A nanobody against the helical surface of FliT

The binder covers a helical surface of the bacterial flagellar protein FliT, where small nonpolar side chains lie among polar and charged ones. Every effect on binding described here is a computational judgement of a modelled interface, so neither structures nor outcomes are measured.

Target sequence: MERERQQQQLYALVKEMNEALDRKRWRRLPGLHQQVMRVFHDYAAWETDATALREVKDTLHAAFEVLIARRTQRAEELKARMDQHQQNQEGMLAYSMVNLISEKA

Starting nanobody sequence: QVQLVESGGGLVQPGGSLRLSCAASGFTFSKSTMNWVRQPPGKGLEWVSAILHNGVFTYYADSVEGRFTIIRDNDKKMVYLQMTSLKTEDTAVYYCARVRASGGPDPKVRIVPEGQGTQVTVSS

Backbone model:
């Protein structure tokens, strides 16, 4: 019950991140990422089953890889259509999300 | 050698249904996140759906949510896309794809089609 509840909370946050990307609300991603990391940290602090913890880490890693790959593709599409005067802030954010998940878990 | 072979496309009327299939080989399918992407006529690639390696998590583009369902069968190394309530805007070549890292110390993750795709045409 508690394990499932926290996992469902994580799933809902990742789904919300994907919805934000779909609706071009990319400025919400850092806040959602923070919430994922907080919930994961709280879960990891009490989970004593190493297999269960690895499965949650692998699931989050895979989920963030999808989000990062989608963001990278969108950034490349925008660059192709627009002069690249500005920094690619979106790529930096997506990259940091993958690194943070890989390093913490 | 990695192979992704898409099938199941065709001509269908608006409101109709199709199920796409993707047969995979040459990589550890059970450890790979699988995606559907599509290329509408005259446009670039558009992401459609993803399913994690363990099937626990599925994702959909806002434009297809509630109408499309992604399914995987790790024993058969198959990915499916069940499409319902099809619209003319769904007309595209559909590809299944893996999430791949580009390598090196600053890796980029990409969703890149590797097969020939399957044509879906939604027309009255």
């Amino acid at each position: 019950m508690e394990r499932e509840r926290q996992q469902q909370q994580l799933y809902a946050l990742v789904k919300e991140m994907n919805e934000a990307l779909d609706r071009k609300r990319w400025r919400r991603l850092p806040g959602l990422h923070q919430q994922v990391m907080r919930v994961f940290h709280d879960y990891a602090a009490w989970e004593t089953d190493a297999t269960a913890l690895r499965e949650v880490k692998d699931t989050l890693h895979a989920a963030f890889e999808v989000l990062i790959a989608r963001r990278t593709q969108r950034a490349e599409e925008l660059k192709a259509r627009m002069d690249q005067h500005q920094q690619n802030q979106e790529g930096m954010l997506a990259y940091s999300m993958v690194n943070l998940i890989s390093e913490k878990a | 050698q990695v192979q992704l072979v898409e099938s199941g496309g065709g001509l269908v009327q608006p409101g109709g249904s199709l199920r796409l299939s993707c047969a995979a080989s040459g990589f550890t399918f059970s450890k790979s996140t699988m995606n559907w992407v599509r290329q509408p006529p005259g446009k670039g690639l558009e992401w459609v759906s993803a399913i994690l390696h363990n099937g626990v998590f599925t994702y959909y583009a806002d434009s297809v949510e509630g109408r499309f369902t992604i399914i995987r069968d790790n024993d058969k190394k198959m990915v499916y896309l069940q499409m319902t309530s099809l619209k003319t805007e769904d007309t595209a070549v559909y590809y299944c794809a893996r999430v791949r890292a580009s390598g090196g110390p600053d890796p980029k993750v990409r969703i890149v089609p590797e097969g020939q795709g399957t044509q879906v045409t939604v027309s009255s």

Numbering is sequential along each chain and follows no antibody scheme. All substitutions are in the binder, and each design is compared with the parent sequence, the best one up to that point.

Under V109I/I111V, predicted binding to the target is essentially unaffected. Binder Ile109 keeps target Ile68 and adds Ala69, while the shortened Val111 almost lets go of that alanine. The two changes may offset each other, and the starting sequence remains the parent.

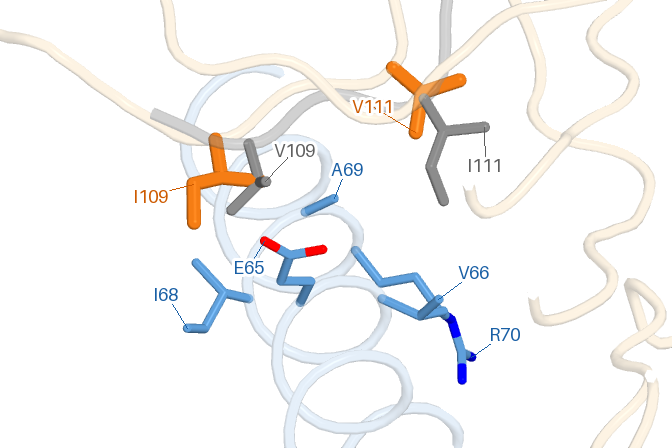
V109I/I111V beside target Ile68 and Ala69, with old side chains gray, new ones orange and target residues blue. Each close-up shows one of several predicted models, with close polar atoms joined by dashes; the text goes by what most predictions agree on, which may be fewer bonds.

Under T33M/A50N/N54H/V109L, predicted affinity goes down sharply. The binder can no longer be placed reliably. In the parent sequence, Thr33 and Ala50 both rest on target Val66, and Asn54 hydrogen-bonds to target Thr59. Larger side chains may crowd these sites, although no single substitution can be blamed.

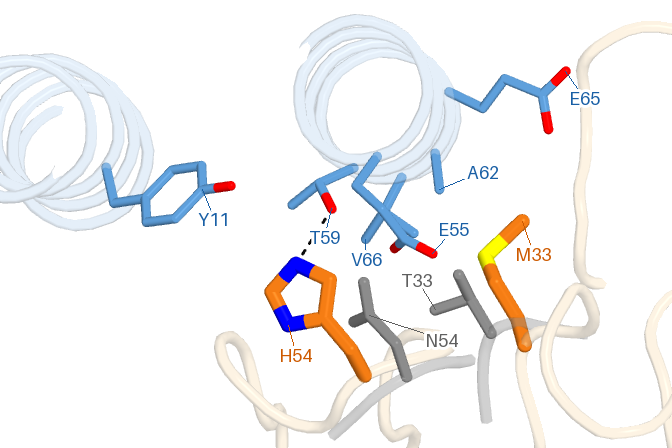
T33M/N54H beside target Thr59, Ala62 and Val66.

Modelled binding, given L52I/F57V/P105G/D106N, rises greatly. Binder Val57 keeps target Tyr11, Val14 and Ala63 but leaves Thr59, which binder Ile52 now meets along with Ala62. Binder Tyr59 gains packing on target Lys15 and Val66 and a hydrogen bond to the Ala63 backbone, while binder Leu45 loses its backbone bond to target Gln73. Removing the phenyl ring plausibly lets the nearby tyrosine settle against the helices. Binder positions 105 and 106 make no steady contact before or after, though an indirect effect is possible. All four substitutions enter the parent sequence.

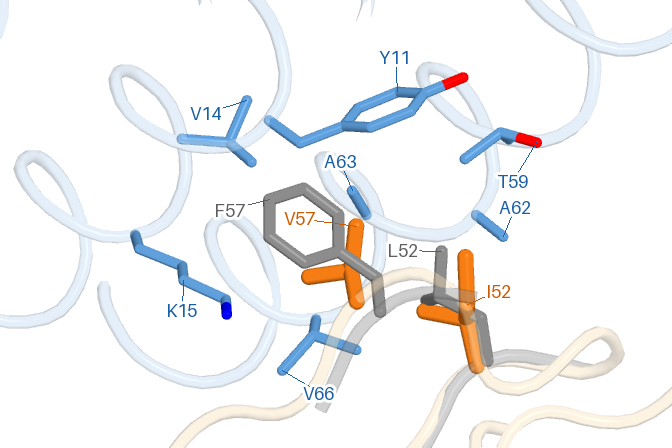
L52I/F57V beside target Tyr11, Val14, Thr59, Ala62 and Ala63.

Under V56I/V57F, computed binding is worse. The restored ring reaches target Lys15 and Thr59, but binder positions 52 and 56 both lose that threonine, and binder Tyr59 stops packing on target Lys15 and Ala63. Phenylalanine seems to gain its contacts at its neighbours' expense.

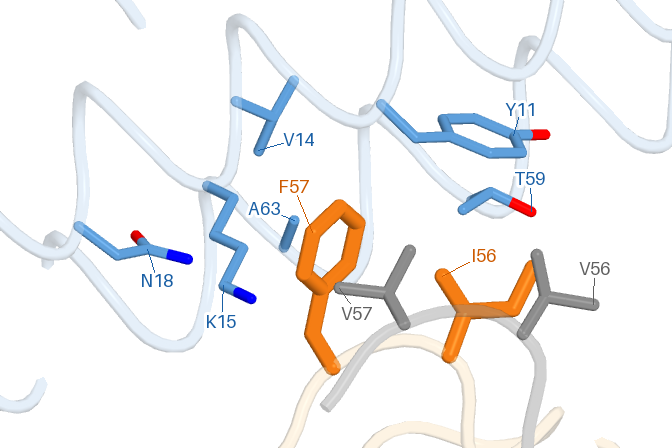
V56I/V57F beside target Tyr11, Val14, Lys15 and Thr59.

Under V109I/R110E, expected affinity holds about steady. Binder Ile109 adds target Glu65 to Ile68 and Ala69, while the charge reversal at position 110 removes a salt bridge to target Glu76. Either that bridge contributes little or the added packing makes up for it. Neither substitution is kept.

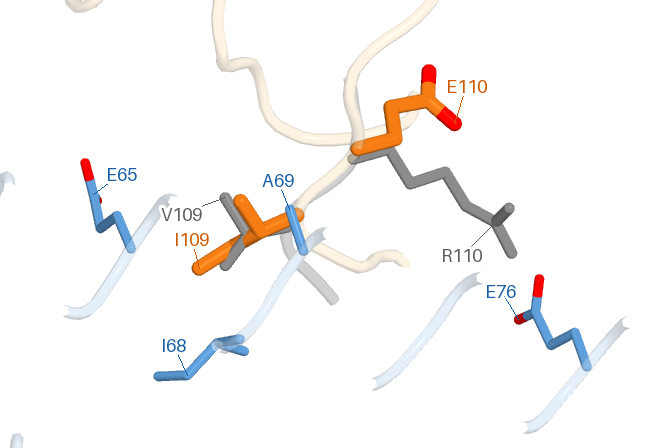
V109I/R110E beside target Glu65, Ile68, Ala69 and Glu76.

Predicted binding, given T33F/Y59R/V109D/R110Y, drops steeply. No dependable arrangement of the complex emerges. Binder Tyr59 and Val109 lie on largely nonpolar surface in the parent, including target Val66 and Ile68 respectively. Burying charges there is probably costly, and a ring at binder position 33 may add crowding.

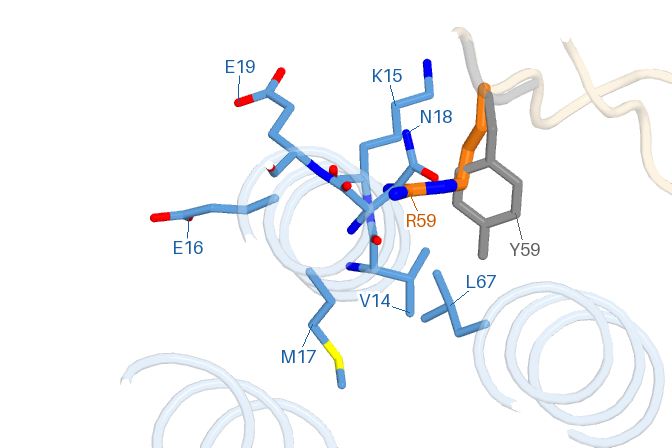
Y59R, laid onto the parent's pose, beside target Lys15, Asn18 and Leu67.

Under I52D/H53D/Y59K/I111V, modelled binding is far worse. The binder's placement becomes uncertain, so only the old contacts offer clues. Aspartate replaces binder His53 beside target Asp58, inviting repulsion, and charges also replace the Ile52 that packs on target Thr59 and Ala62 and the binder's Tyr59 ring.

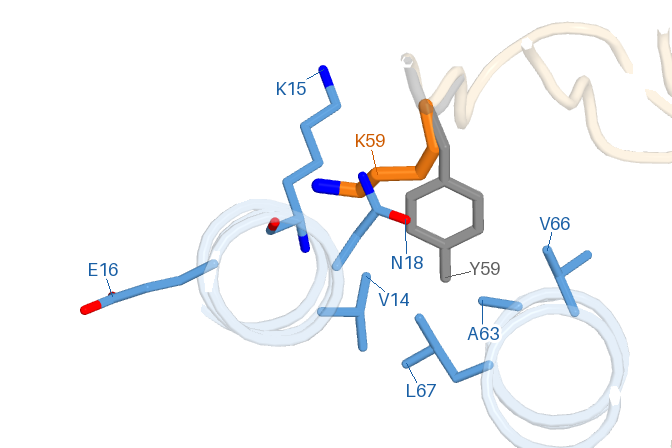
Y59K, laid onto the parent's pose, beside target Lys15, Asn18 and Ala63.

Under V57F/G105P/N106G/R110E, computed affinity goes down a long way. The binder shifts, bringing its own Glu65 near the like-charged target Asp22, and the salt bridge to target Glu76 disappears. With Phe57 present, binder Tyr59 again loses packing on target Lys15 and Ala63. The loop substitutions at 105 and 106 make almost no contact, but might alter the loop's shape.

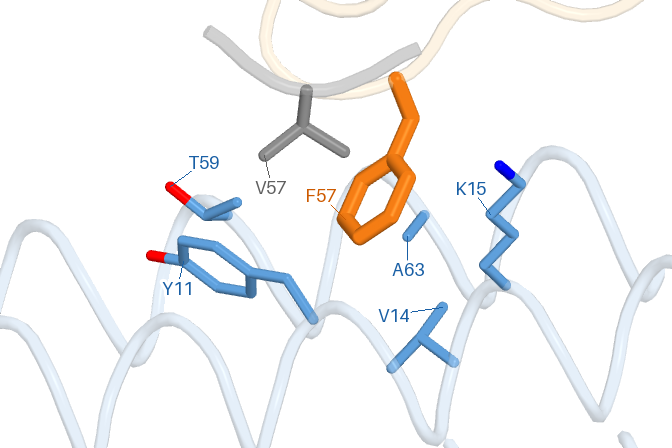
V57F beside target Tyr11, Val14, Thr59 and Ala63.

Expected binding, given T33M/V57W/Y59V/R110V, drops heavily. Binder Val59 retains only target Asn18 from the tyrosine's broad footprint, and Val110 cannot pair with target Glu76. Binder Trp57 reaches target Thr59, but binder Asn54 loses its hydrogen bond there and Val56 loses its packing. New contacts, including binder Met33 on target Ala62, apparently fail to compensate.

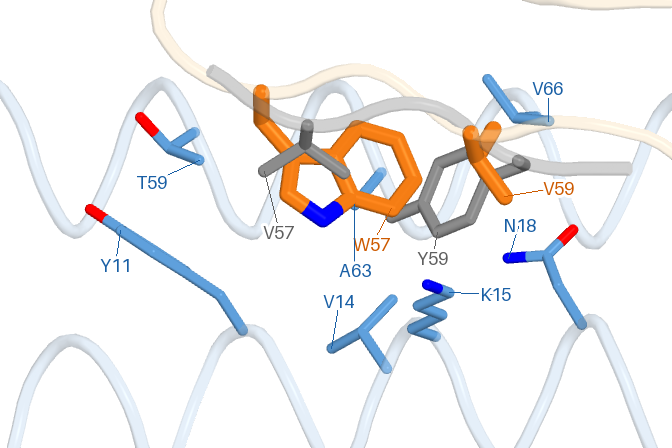
V57W/Y59V beside target Tyr11, Val14, Asn18 and Ala63.

Under I52L/V57F/G103P/R110E, binding is predicted to be much worse. Binder positions 52 and 57 return to their starting residues and contacts, and Tyr59 loses target Lys15 and Ala63, including the backbone hydrogen bond. This again suggests that its neighbours govern how the tyrosine sits. However, the bridge to target Glu76 also goes, and binder Pro103 could act without touching the target.

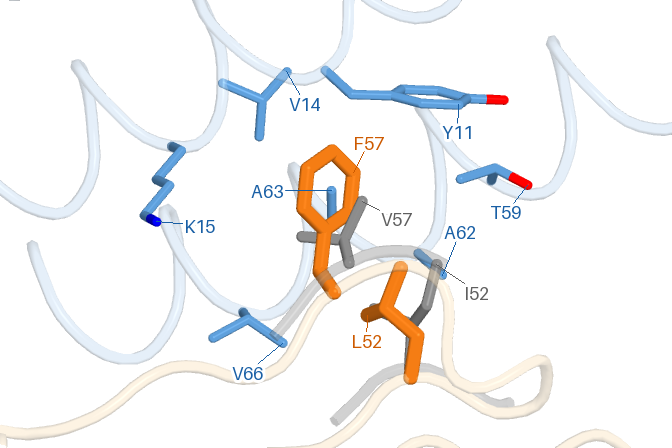
I52L/V57F beside target Tyr11, Thr59, Ala62 and Ala63.

Under T33S/A101S, modelled affinity goes up. Lacking threonine's methyl group, binder Ser33 only grazes target Ala62 and Val66, and binder Ala50 also eases off that valine. Binder Ser101 has no steady contact. The gains appear elsewhere: binder Val99 and Val109 pack on target Glu65, and binder Ile111 on target Arg70. A smaller residue at 33 or a subtly altered loop may let these side chains sit closer. Both substitutions join the parent sequence.

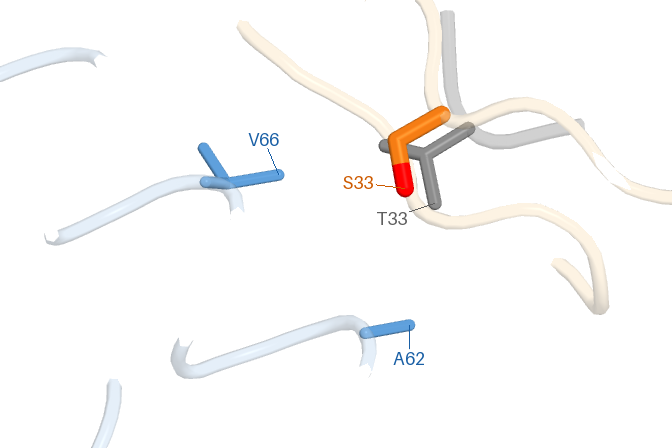
T33S beside target Ala62 and Val66.

Computed binding, given S33P/Y59K/V99Y/I111L, drops sharply. The complex has no trustworthy geometry. Lysine removes the binder's Tyr59 ring and would put a positive charge near target Lys15. Proline may strain the binder's backbone, and tyrosine may be too large where Val99 meets target Glu65 and Ala69.

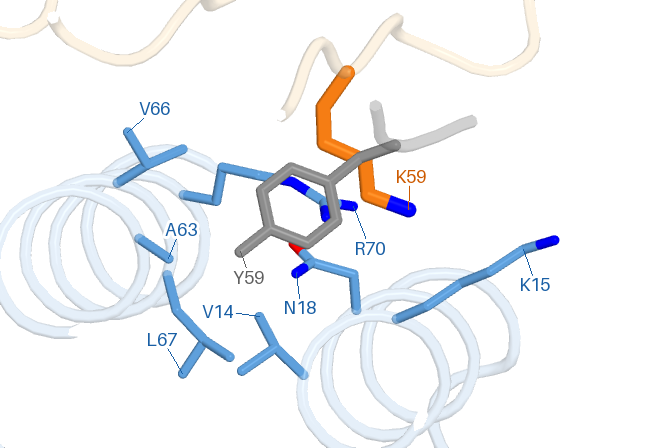
Y59K beside target Lys15, Asn18, Val66 and Leu67.

Under S33A/V57I/T58H/R110G, predicted binding is worse. Binder Ile57 trades target Val14 for Thr59, while the other substituted positions have at most light contact before and after. The cost may be indirect, since binder Tyr59 leaves target Lys15 and binder Val109 leaves target Glu65 and Ile68.

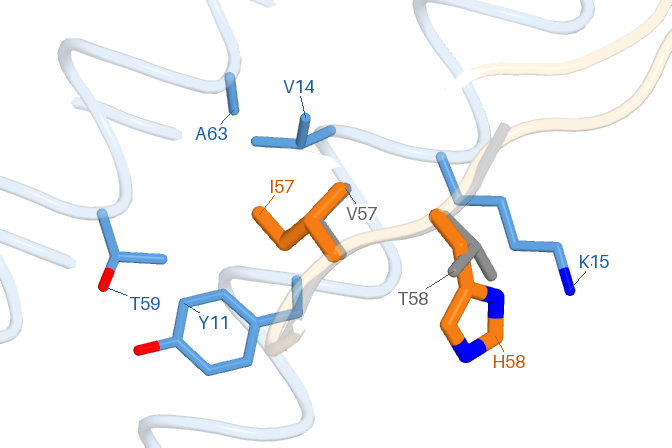
V57I/T58H beside target Tyr11, Val14, Lys15 and Thr59.

Under I52V/Y59N/V109T/R110L, expected affinity goes down. Binder Asn59 holds only target Asn18, and binder Thr109 only target Ala69, without the earlier backbone bond to target Thr72. Binder Val57 also loses target Val14 and Ala63. Small polar side chains appear to be poor replacements for the packing at 59 and 109.

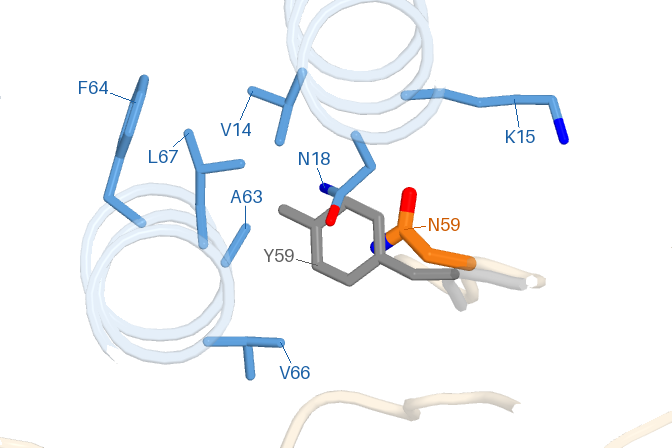
Y59N beside target Lys15, Asn18, Ala63 and Val66.

Modelled binding, given N54D/Y59M/P107T/I111N, drops greatly. Binder Asp54 preserves the hydrogen bond to target Thr59. Binder Met59 keeps much of the tyrosine's packing but loses target Lys15 and the bond to the Ala63 backbone, while polar Asn111 only brushes target Ala69 and Arg70. Either loss could matter, as could binder Val57 leaving target Val14 and Ala63.

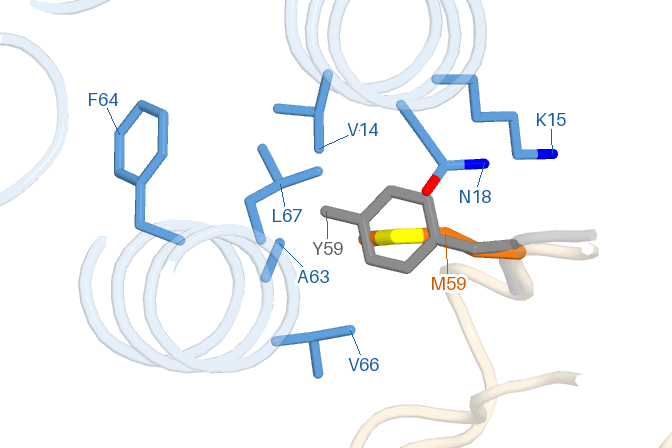
Y59M beside target Asn18, Ala63, Val66 and Leu67.

Under N54Y/P107E/R110Y/I111L, computed binding is far worse. Binder Tyr54 exchanges the bond to target Thr59 for one to Asp58, binder Tyr110 rests on target Thr72, and binder Leu111 loses target Arg70. The whole binder shifts, and its Val56 leaves target Tyr11 and Thr59. The new rings may find partners only by displacing the existing fit.

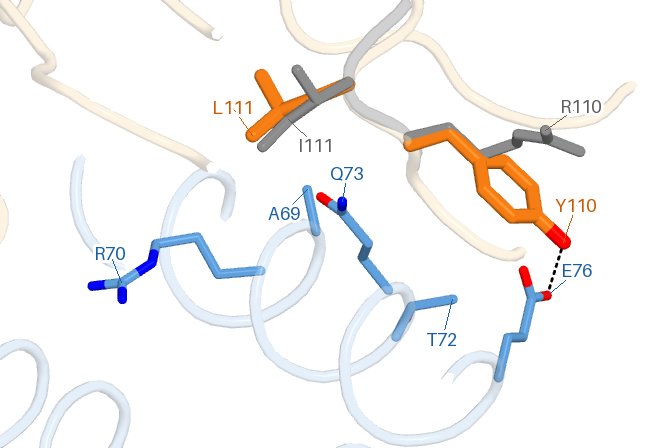
R110Y/I111L beside target Ala69, Arg70 and Thr72.

Under A50R/V99I, predicted affinity goes down steeply. No reliable binding position is found. Binder Ala50 sits just off target Val66 in the parent, where a long, charged arginine probably lacks room. The milder change at 99, facing target Glu65 and Ala69, may also contribute.

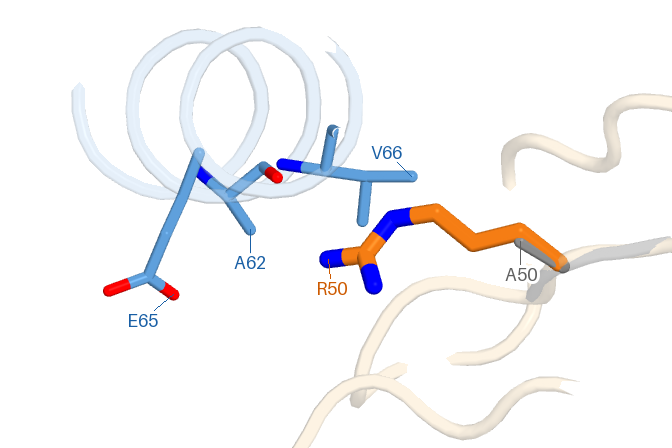
A50R, laid onto the parent's pose, beside target Ala62, Glu65 and Val66.

Expected binding, given Y59A/V109W, drops by a wide margin. Binder Ala59 reaches only target Asn18, and the adjacent binder Tyr60 loses its backbone bond to that residue. Binder Trp109 covers the same target Glu65, Ile68 and Ala69 as valine but loses the backbone bond to Thr72. Its extra bulk seems to offer nothing that replaces the missing tyrosine.

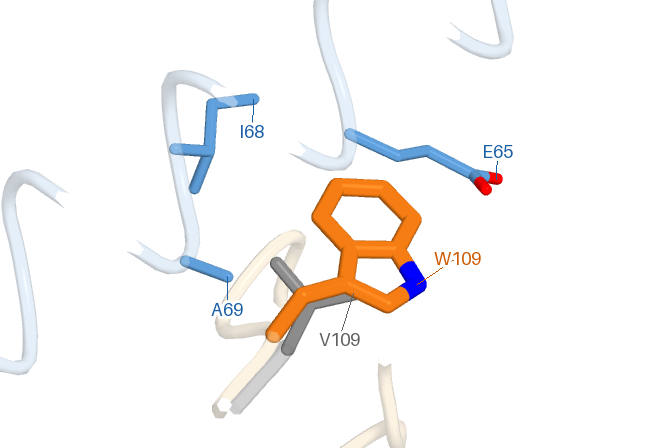
V109W beside target Glu65, Ile68 and Ala69.

The best design overall carries T33S/L52I/F57V/A101S/P105G/D106N. Its interface is modelled with confidence, and it is predicted to bind far better than the starting nanobody.

Final sequence: QVQLVESGGGLVQPGGSLRLSCAASGFTFSKSSMNWVRQPPGKGLEWVSAIIHNGVVTYYADSVEGRFTIIRDNDKKMVYLQMTSLKTEDTAVYYCARVRSSGGGNPKVRIVPEGQGTQVTVSS

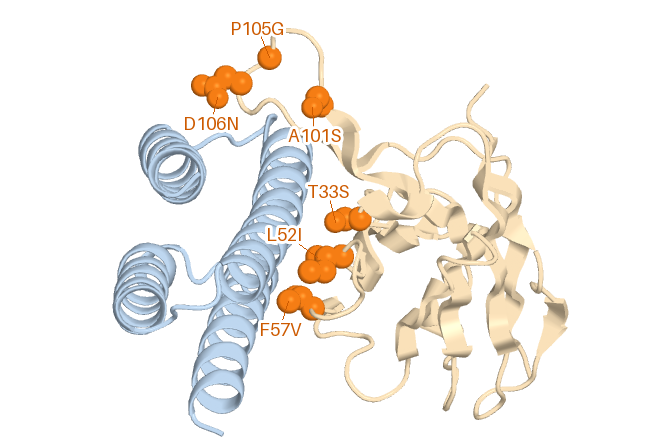
The final complex, with the target pale blue, the binder pale orange and side chains that differ from the start as orange spheres.

The predictions favor an interface built around binder Tyr59, which packs on target Lys15, Asn18, Ala63, Val66 and Leu67 and hydrogen-bonds to the Ala63 backbone. Every design replacing it fares worse, though always with other substitutions present. Beside it, they favor compact, branched Ile52, Val56 and Val57 over the patch formed by target Tyr11, Val14, Thr59, Ala62 and Ala63, with binder Asn54 bonding to target Thr59. Binder positions 33 and 50 appear best kept small opposite target Val66.

Further along, aliphatic Val99, Val109 and Ile111 of the binder cover target Glu65, Ile68, Ala69 and Arg70. Binder Trp47 also rests on that arginine, and binder Asp62 pairs with target Arg23, whereas the salt bridge from binder Arg110 looks dispensable. The predictions disfavor designs with aromatic bulk at binder position 57, large residues at 33, 50 or 54, or charged and small polar residues in place of the packing side chains at 52, 59, 109 and 111.